# Nanobody mutations against a Phyllobacteriaceae toxin

The target is a toxin from Phyllobacteriaceae.

Target sequence: MAHRIRLRPRARADMLDIWKYVAAENERAAEKIIARINDVFLLLASEPEAGRRRSELSEGLRSFPAGSYVVFYEVREKTVDIVRVVSGYRDITGDLMNE

Starting nanobody, numbered sequentially along its chain: QVQLVESGGGVVQPGRSLRLSCAASGSISSFKRLGWYRQAPGKQRELVASIFNRTGRINYADSVKGRFTISRDNSKNTMYLQMNSLKPEDTAVYYCYALSATTIGGGDFDVYDYWGQGTQVTVSS

Structure prediction before any mutation:
Amino acid sequence: MAHRIRLRPRARADMLDIWKYVAAENERAAEKIIARINDVFLLLASEPEAGRRRSELSEGLRSFPAGSYVVFYEVREKTVDIVRVVSGYRDITGDLMNE
Amino acid sequence: QVQLVESGGGVVQPGRSLRLSCAASGSISSFKRLGWYRQAPGKQRELVASIFNRTGRINYADSVKGRFTISRDNSKNTMYLQMNSLKPEDTAVYYCYALSATTIGGGDFDVYDYWGQGTQVTVSS
Repeated sequence: MAHRIRLRPRARADMLDIWKYVAAENERAAEKIIARINDVFLLLASEPEAGRRRSELSEGLRSFPAGSYVVFYEVREKTVDIVRVVSGYRDITGDLMNE
Repeated sequence: QVQLVESGGGVVQPGRSLRLSCAASGSISSFKRLGWYRQAPGKQRELVASIFNRTGRINYADSVKGRFTISRDNSKNTMYLQMNSLKPEDTAVYYCYALSATTIGGGDFDVYDYWGQGTQVTVSS
């Protein structure tokens, strides 16, 4: 069964921001964290219900850790929508979903 | 196309061991994830053990940690599950699993699952 991983526009921006932030000090470390986050996306394609429900932030939202980052996503029929990828140290509120 | 074929299942007494094998018709080094799932009657299929090929990172379900060991031999295109100290609750059909992915631009992926036919493991006195 094929699934698709789709990054919403803000999640794509998040990934670029993470790369820029980490790469300013160490490009290899930036590559490694991006690759680890991508591995989590691939896990969620096969285990879409592995993430913790985050209904307090938005209906249908789930989260899953990726090192020091947190992946927020929603499950569609044959697609895992990546909503956000943010630092685990960030204060996570409903504003996260308002772009 | 990749075919996955499990072997090594059977009926054993509690406390005994079994070794499952999964032979692939193609190179297992090309997949992103490899693993074993199991399904007991009336229950949902659950992850037992997996390997991320990029890093070699291994994950186990809590119910099997310390008893089961996943491994692979890329030269033989075969993945293994060593199951020690088997319990009746380990009774299930065991499936080998592989995941591949194709990037499709913008950070998106198409993801493909491959499943074996399953091999029955029954732990009973």

Nothing here is measured in a lab: every structure and every effect is a computed prediction.

## D108E and D113L

Should the candidate carrying D108E and D113L be considered a predicted downgrade from the starting design?

Yes, a large one, with no reliable bound structure. In the starting binder's CDR3, Asp108 hydrogen-bonds to the backbone of the target's Leu7 and forms a salt bridge with its Arg12, while Asp113 only brushes the target's Met1 and His3. Glutamate keeps the charge but may be too long for that arrangement, though the leucine could also be responsible. The starting design remains the incumbent.

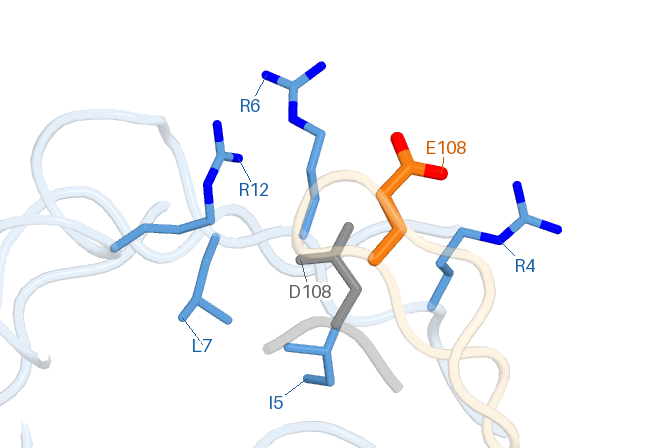
D108E beside the target's Leu7 and Arg12, with the old side chain gray, the new one orange and target residues blue. Each close-up shows one of several predicted models, with close polar atoms joined by dashes; the description keeps to bonds found in a majority of the models.

## R54N and F109Q

Is predicted binding better after R54N and F109Q, or not?

Better, yes, and both mutations carry forward. In CDR3, Phe109 lies against the target's Ile5, Asn38 and Leu42. Gln109 keeps the packing and backbone pairing with Ile5 and adds a hydrogen bond to Asn38, so an amide may suit this partly polar site.

In CDR2, Asn54 gives up arginine's salt bridge to the target's Asp39, but the neighboring Thr55 now hydrogen-bonds there. The binder also loses its bonds to the target's Arg12. Neither mutation can take the credit alone.

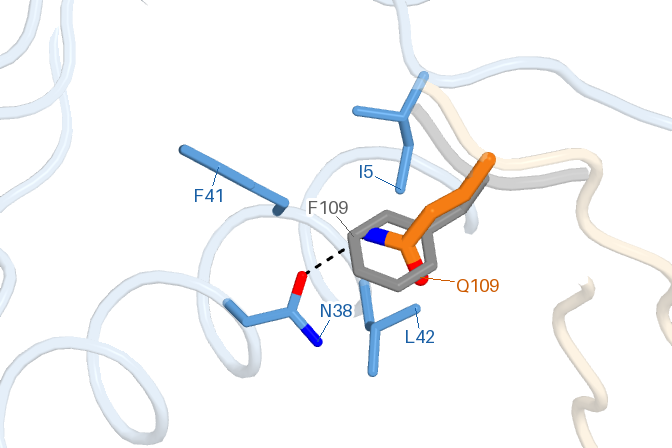
F109Q among the target's Ile5, Asn38, Phe41 and Leu42.

## Y97R and G107A

Do Y97R and G107A reduce modelled binding to the target?

Yes, sharply, and the incumbent stays. Both CDR3 positions go from glancing contact to closer packing, Arg97 against the target's Ser46 and Ala107 against its Leu7. However, the binder loses the hydrogen bond from Gln109 to the target's Asn38 and the backbone pairing of Val111 with the target's His3. These losses suggest that the loop is seated less well.

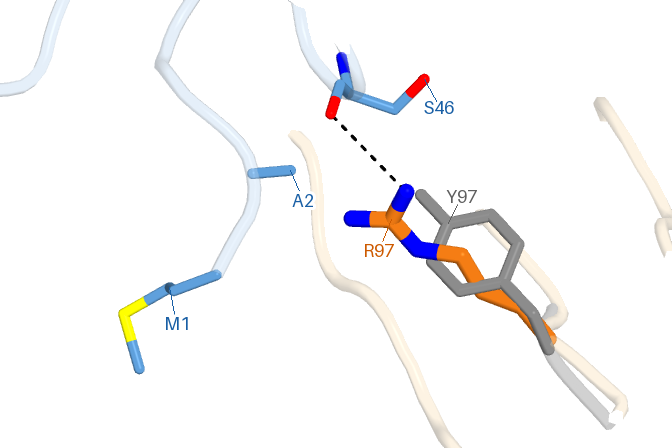
Y97R near the target's Met1, Ala2 and Ser46.

## Q109V and D110W

Are Q109V and D110W expected to weaken or strengthen binding?

They weaken it greatly, leaving no trustworthy pose, and are dropped. Valine cannot supply the side-chain hydrogen bond that the binder's Gln109 makes to the target's Asn38. Next along CDR3, bulky, neutral tryptophan cannot replace Asp110's salt bridge to the target's Arg4. Either loss could matter.

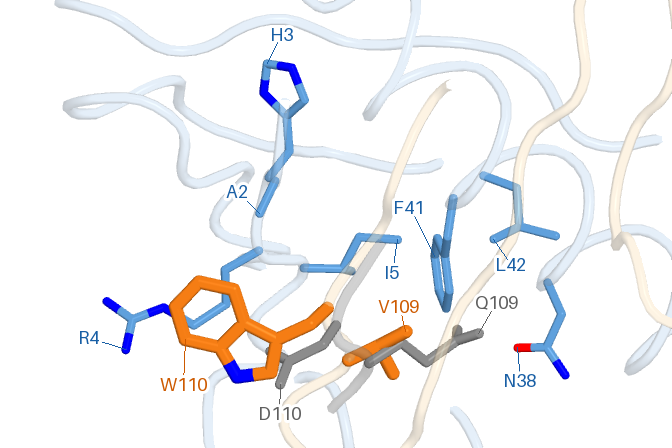
Q109V and D110W with the target's Arg4, Ile5 and Asn38.

## R57Y and Q109L

How is predicted binding affected by R57Y and Q109L?

Very negatively, so neither is kept. In CDR2, Tyr57 removes a positive charge close to the target's Arg36, but makes only faint contact where Arg57 packs. The binder's Leu109 retains the backbone pairing and packing with the target's Ile5, yet cannot hydrogen-bond to its Asn38. That loss may outweigh any relief from charge repulsion.

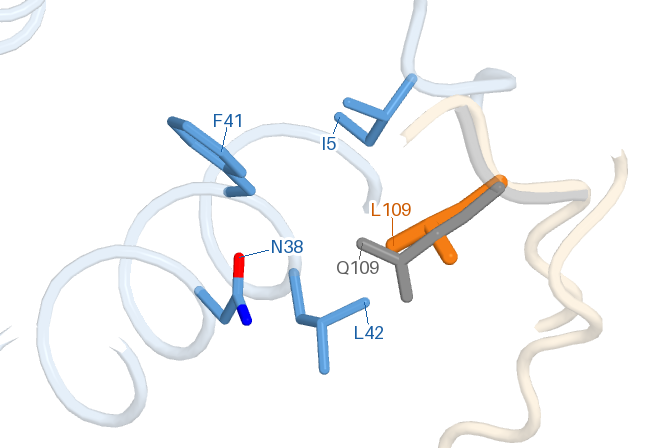
Q109L beside the target's Ile5, Asn38, Phe41 and Leu42.

## R33Y and D110P

Would R33Y with D110P be a downgrade from the incumbent in the predictions?

Yes, a severe one: no credible complex emerges, and both are discarded. The mutations remove Arg33's hydrogen bond from CDR1 to the target's Ser46 and Asp110's salt bridge to the target's Arg4. Proline also constrains the backbone between the binder's Gln109 and Val111, which both pair with the target's backbone, so it may distort that stretch.

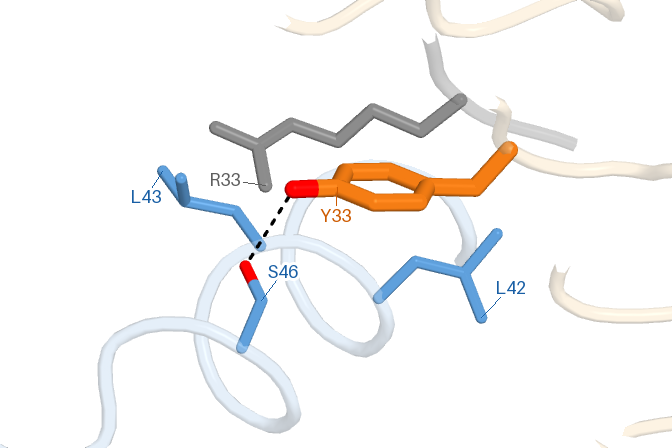
R33Y near the target's Leu42, Leu43 and Ser46.

## R33Q and G106A

Does computed binding improve after R33Q and G106A, or not?

It does not. It is worse, and the incumbent holds. The binder's Gln33 merely grazes the target's Leu42, Leu43 and Ser46, apparently offering little in exchange for arginine's hydrogen bond. In CDR3, Ala106 packs against the target's Arg12 more closely than glycine does, but Leu99 loses contact with the target's Leu42.

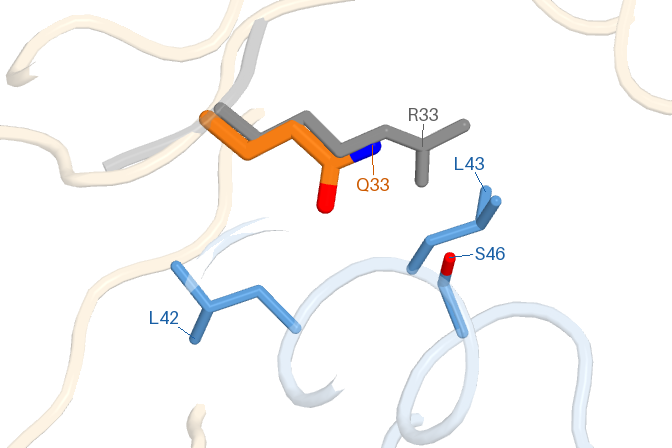
R33Q facing the target's Leu42, Leu43 and Ser46.

## F52M and Q109E

Is binding predicted to fall with F52M and Q109E?

Yes, a long way, and neither mutation survives. In CDR2, flexible Met52 keeps phenylalanine's contact with the target's Asp39 and also reaches its Leu42 and Leu43. The binder's Glu109 keeps its backbone pairing with the target's Ile5, but loses both the packing there and the bond to Asn38. Glutamate has nearly glutamine's shape, so its charge and lack of a side-chain hydrogen donor are plausible culprits.

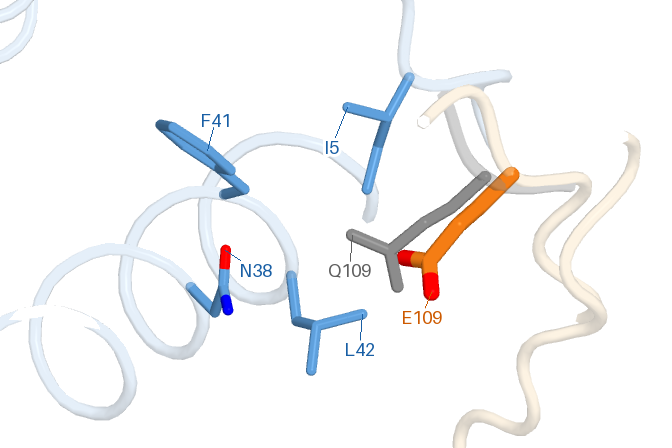
Q109E with the target's Ile5, Asn38, Phe41 and Leu42.

## Y97M and Y112F

Do Y97M and Y112F weaken or strengthen modelled binding?

Neither; it is about steady, and the incumbent is retained. Both CDR3 tyrosines touch the target only lightly. Met97 loses the faint contact with the target's Ser46, while Phe112 settles against its Ala2. Neither tyrosine hydroxyl seems essential in this design.

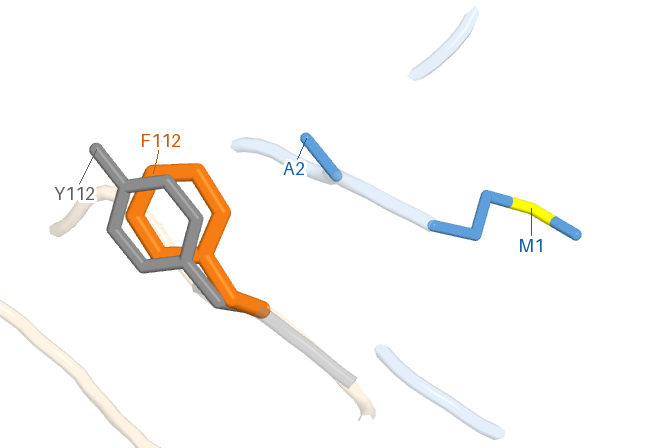
Y112F next to the target's Met1 and Ala2.

## G107Y and D113E

What do G107Y and D113E do to predicted binding?

They improve it, and this candidate becomes the incumbent. The binder's Gly107 has no side chain and hardly reaches the target's Leu7. Tyr107 packs against that strand residue and against Met15, Ile34 and Phe41 on the target's helices. Covering this hydrophobic patch with a ring is a likely source of the gain, though it is not tested alone.

The binder's Glu113 trades aspartate's hydrogen bond to the target's His3 for packing on its Ala2. Meanwhile, Asp110 switches its salt bridge from the target's Arg4 to Arg6, and Gln109 adds a backbone hydrogen bond to that same Arg6.

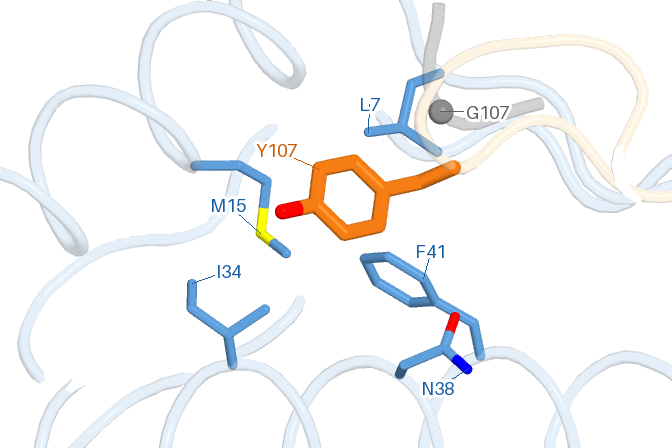
G107Y among the target's Leu7, Met15, Ile34 and Phe41.

## Y107K and V111G

Should Y107K with V111G count as a computed downgrade?

Yes, a steep one, without a dependable pose, so both are set aside. Lysine puts a charge where the binder's Tyr107 covers hydrophobic side chains. Glycine removes Val111's packing against the target's Ala2, Ile5 and Ala45, and may loosen the backbone that pairs with its His3. CDR3 probably loses two anchors at once.

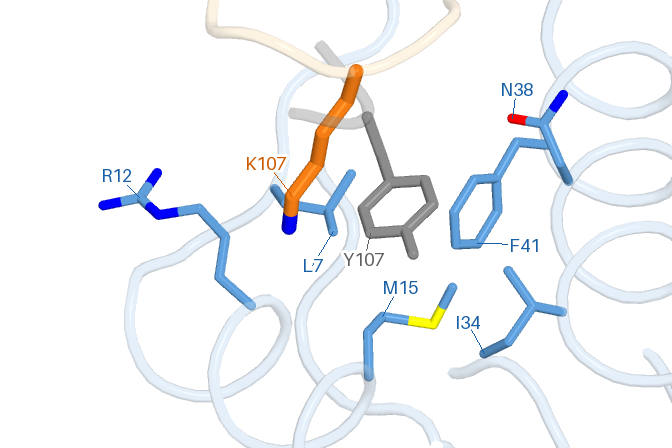
Y107K laid onto the earlier design's pose, near the target's Leu7, Met15, Ile34 and Phe41.

## F52K and E113F

Is binding expected to be better after F52K and E113F, or not?

Not better. It is far worse, with no convincing placement of the binder, and the incumbent stands. The binder's Phe52 rests on the target's Asp39 and Leu43. Lysine could in principle pair with the aspartate, but lacks the ring's broad packing surface. Phe113 puts a bulky ring where the binder's glutamate meets the target's Ala2. Which mutation does the damage is unclear.

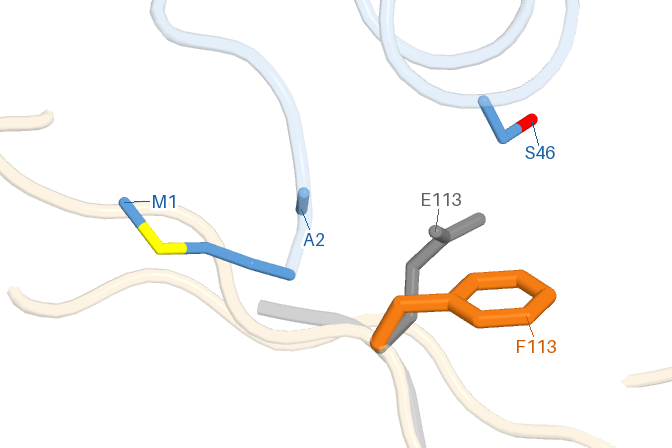
E113F laid onto the earlier design's pose, beside the target's Met1, Ala2 and Ser46.

## R33L and I58P

Do R33L and I58P reduce predicted binding?

No, they increase it, and both join the incumbent. The binder's Leu33 exchanges arginine's hydrogen bond to the target's Ser46 for packing against its Leu43. A medium-sized hydrophobic side chain may suit this helix face better than the glutamine or larger tyrosine tried earlier.

Position 58 in CDR2 has no lasting target contact as isoleucine or proline, so any effect is presumably through loop shape. Nearby, Asn54 takes over from Thr55 in hydrogen-bonding to the target's Asp39, and the framework's Leu47 gains packing on the target's Glu47.

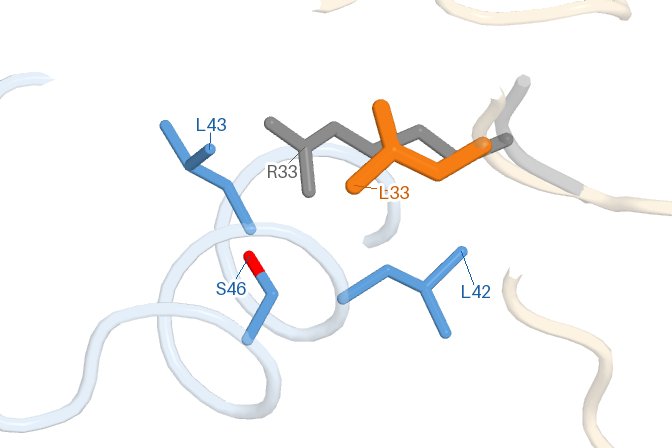
R33L alongside the target's Leu42, Leu43 and Ser46.

## R57E and A101S

Will R57E and A101S weaken or strengthen binding in the predictions?

They weaken it substantially and are not adopted. Reversing the charge opposite the target's Arg36 looks attractive, but the binder's Glu57 scarcely reaches it and forms no salt bridge. In CDR3, Ser101 skims the target's Leu42 just as alanine does. The mutated residues' own contacts explain little; elsewhere, the binder's Leu33 and Phe52 lose the target's Leu43, and Asn54 loses its bond to the target's Asp39.

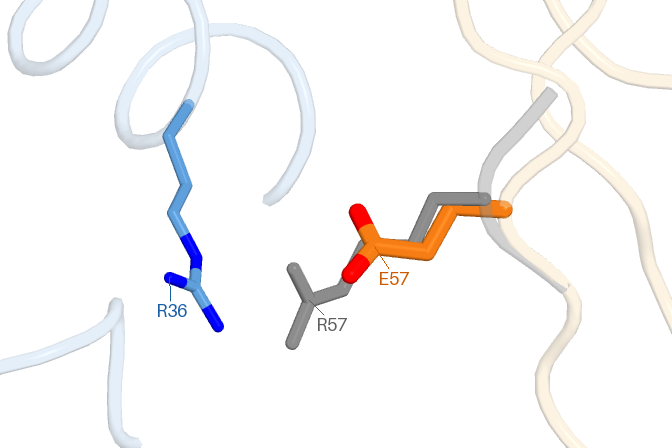
R57E opposite the target's Arg36.

## T55K and D110G

How does modelled binding respond to T55K and D110G?

Very badly: no reliable pose is found, and the incumbent is unchanged. The binder's Thr55 has only marginal contact with the target's Asp39, while Gly110 removes the salt bridge to the target's Arg6. Tryptophan, proline and glycine at binder position 110 all accompany a lost pose, which suggests the aspartate matters, although each comes with a second mutation.

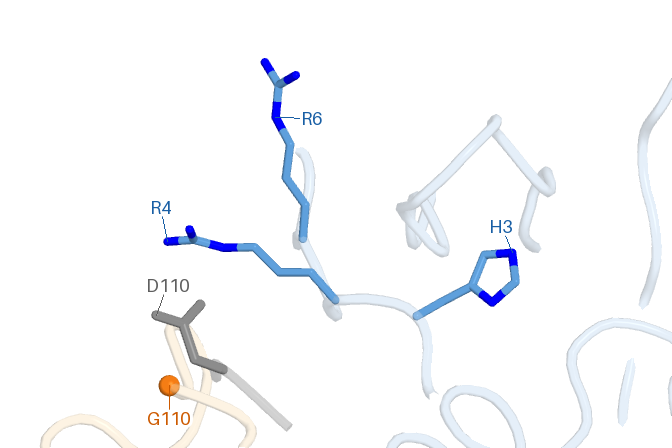
D110G near the target's His3, Arg4 and Arg6.

## R57T and Q109L

Is the candidate with R57T and Q109L a predicted downgrade from the incumbent?

Yes, a major one, and it is not kept. The binder's Thr57 removes the like charge near the target's Arg36 but makes no stable contact. Leu109 again holds on to the target's Ile5 while losing the hydrogen bond to Asn38, and here the backbone bond to Arg6 as well. The binder's Leu33 and Phe52 also come away from the target's Leu43. The repeated setback with leucine points toward a need for glutamine, but position 57 changes in both cases.

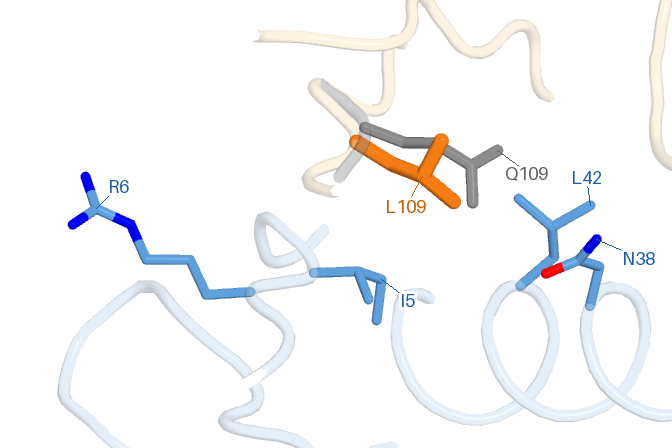
Q109L with the target's Ile5, Arg6, Asn38 and Leu42.

## What the predictions favor against this toxin

The best design carries R33L, R54N, I58P, G107Y, F109Q and D113E. It has a confidently modelled interface and is predicted to bind far better than the starting nanobody.

Final sequence: QVQLVESGGGVVQPGRSLRLSCAASGSISSFKLLGWYRQAPGKQRELVASIFNNTGRPNYADSVKGRFTISRDNSKNTMYLQMNSLKPEDTAVYYCYALSATTIGGYDQDVYEYWGQGTQVTVSS

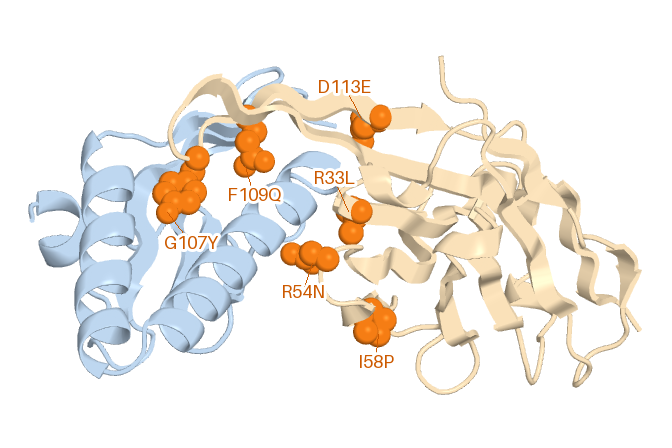
The whole final complex, with the target pale blue, the binder pale orange and side chains that differ from the start as orange spheres.

The predictions favor a CDR3 running along the target's N-terminal segment, with Gln109 and Val111 pairing backbone to backbone with the target's Ile5 and His3. Binder position 109 does best with a neutral amide that also bonds to the target's Asn38, and 107 with an aromatic ring over the target's Leu7, Met15 and Ile34. Aspartates at binder positions 108 and 110 complement the target's Arg12 and Arg6.

On the target's helix, the predictions favor hydrophobic packing from the binder's Leu33 and Phe52 against Leu43, and a hydrogen bond from the binder's Asn54 to Asp39. The framework's Tyr37 and Leu47 meet the target's Glu47.

Because mutations come in pairs, the cautions are inferences. In the binder, avoid replacing Asp108 or Asp110, making position 109 hydrophobic or acidic, putting lysine at 52 or 107, or stripping the side chain from 111. No candidate that removes the apparent repulsion between the binder's Arg57 and the target's Arg36 is predicted to improve binding.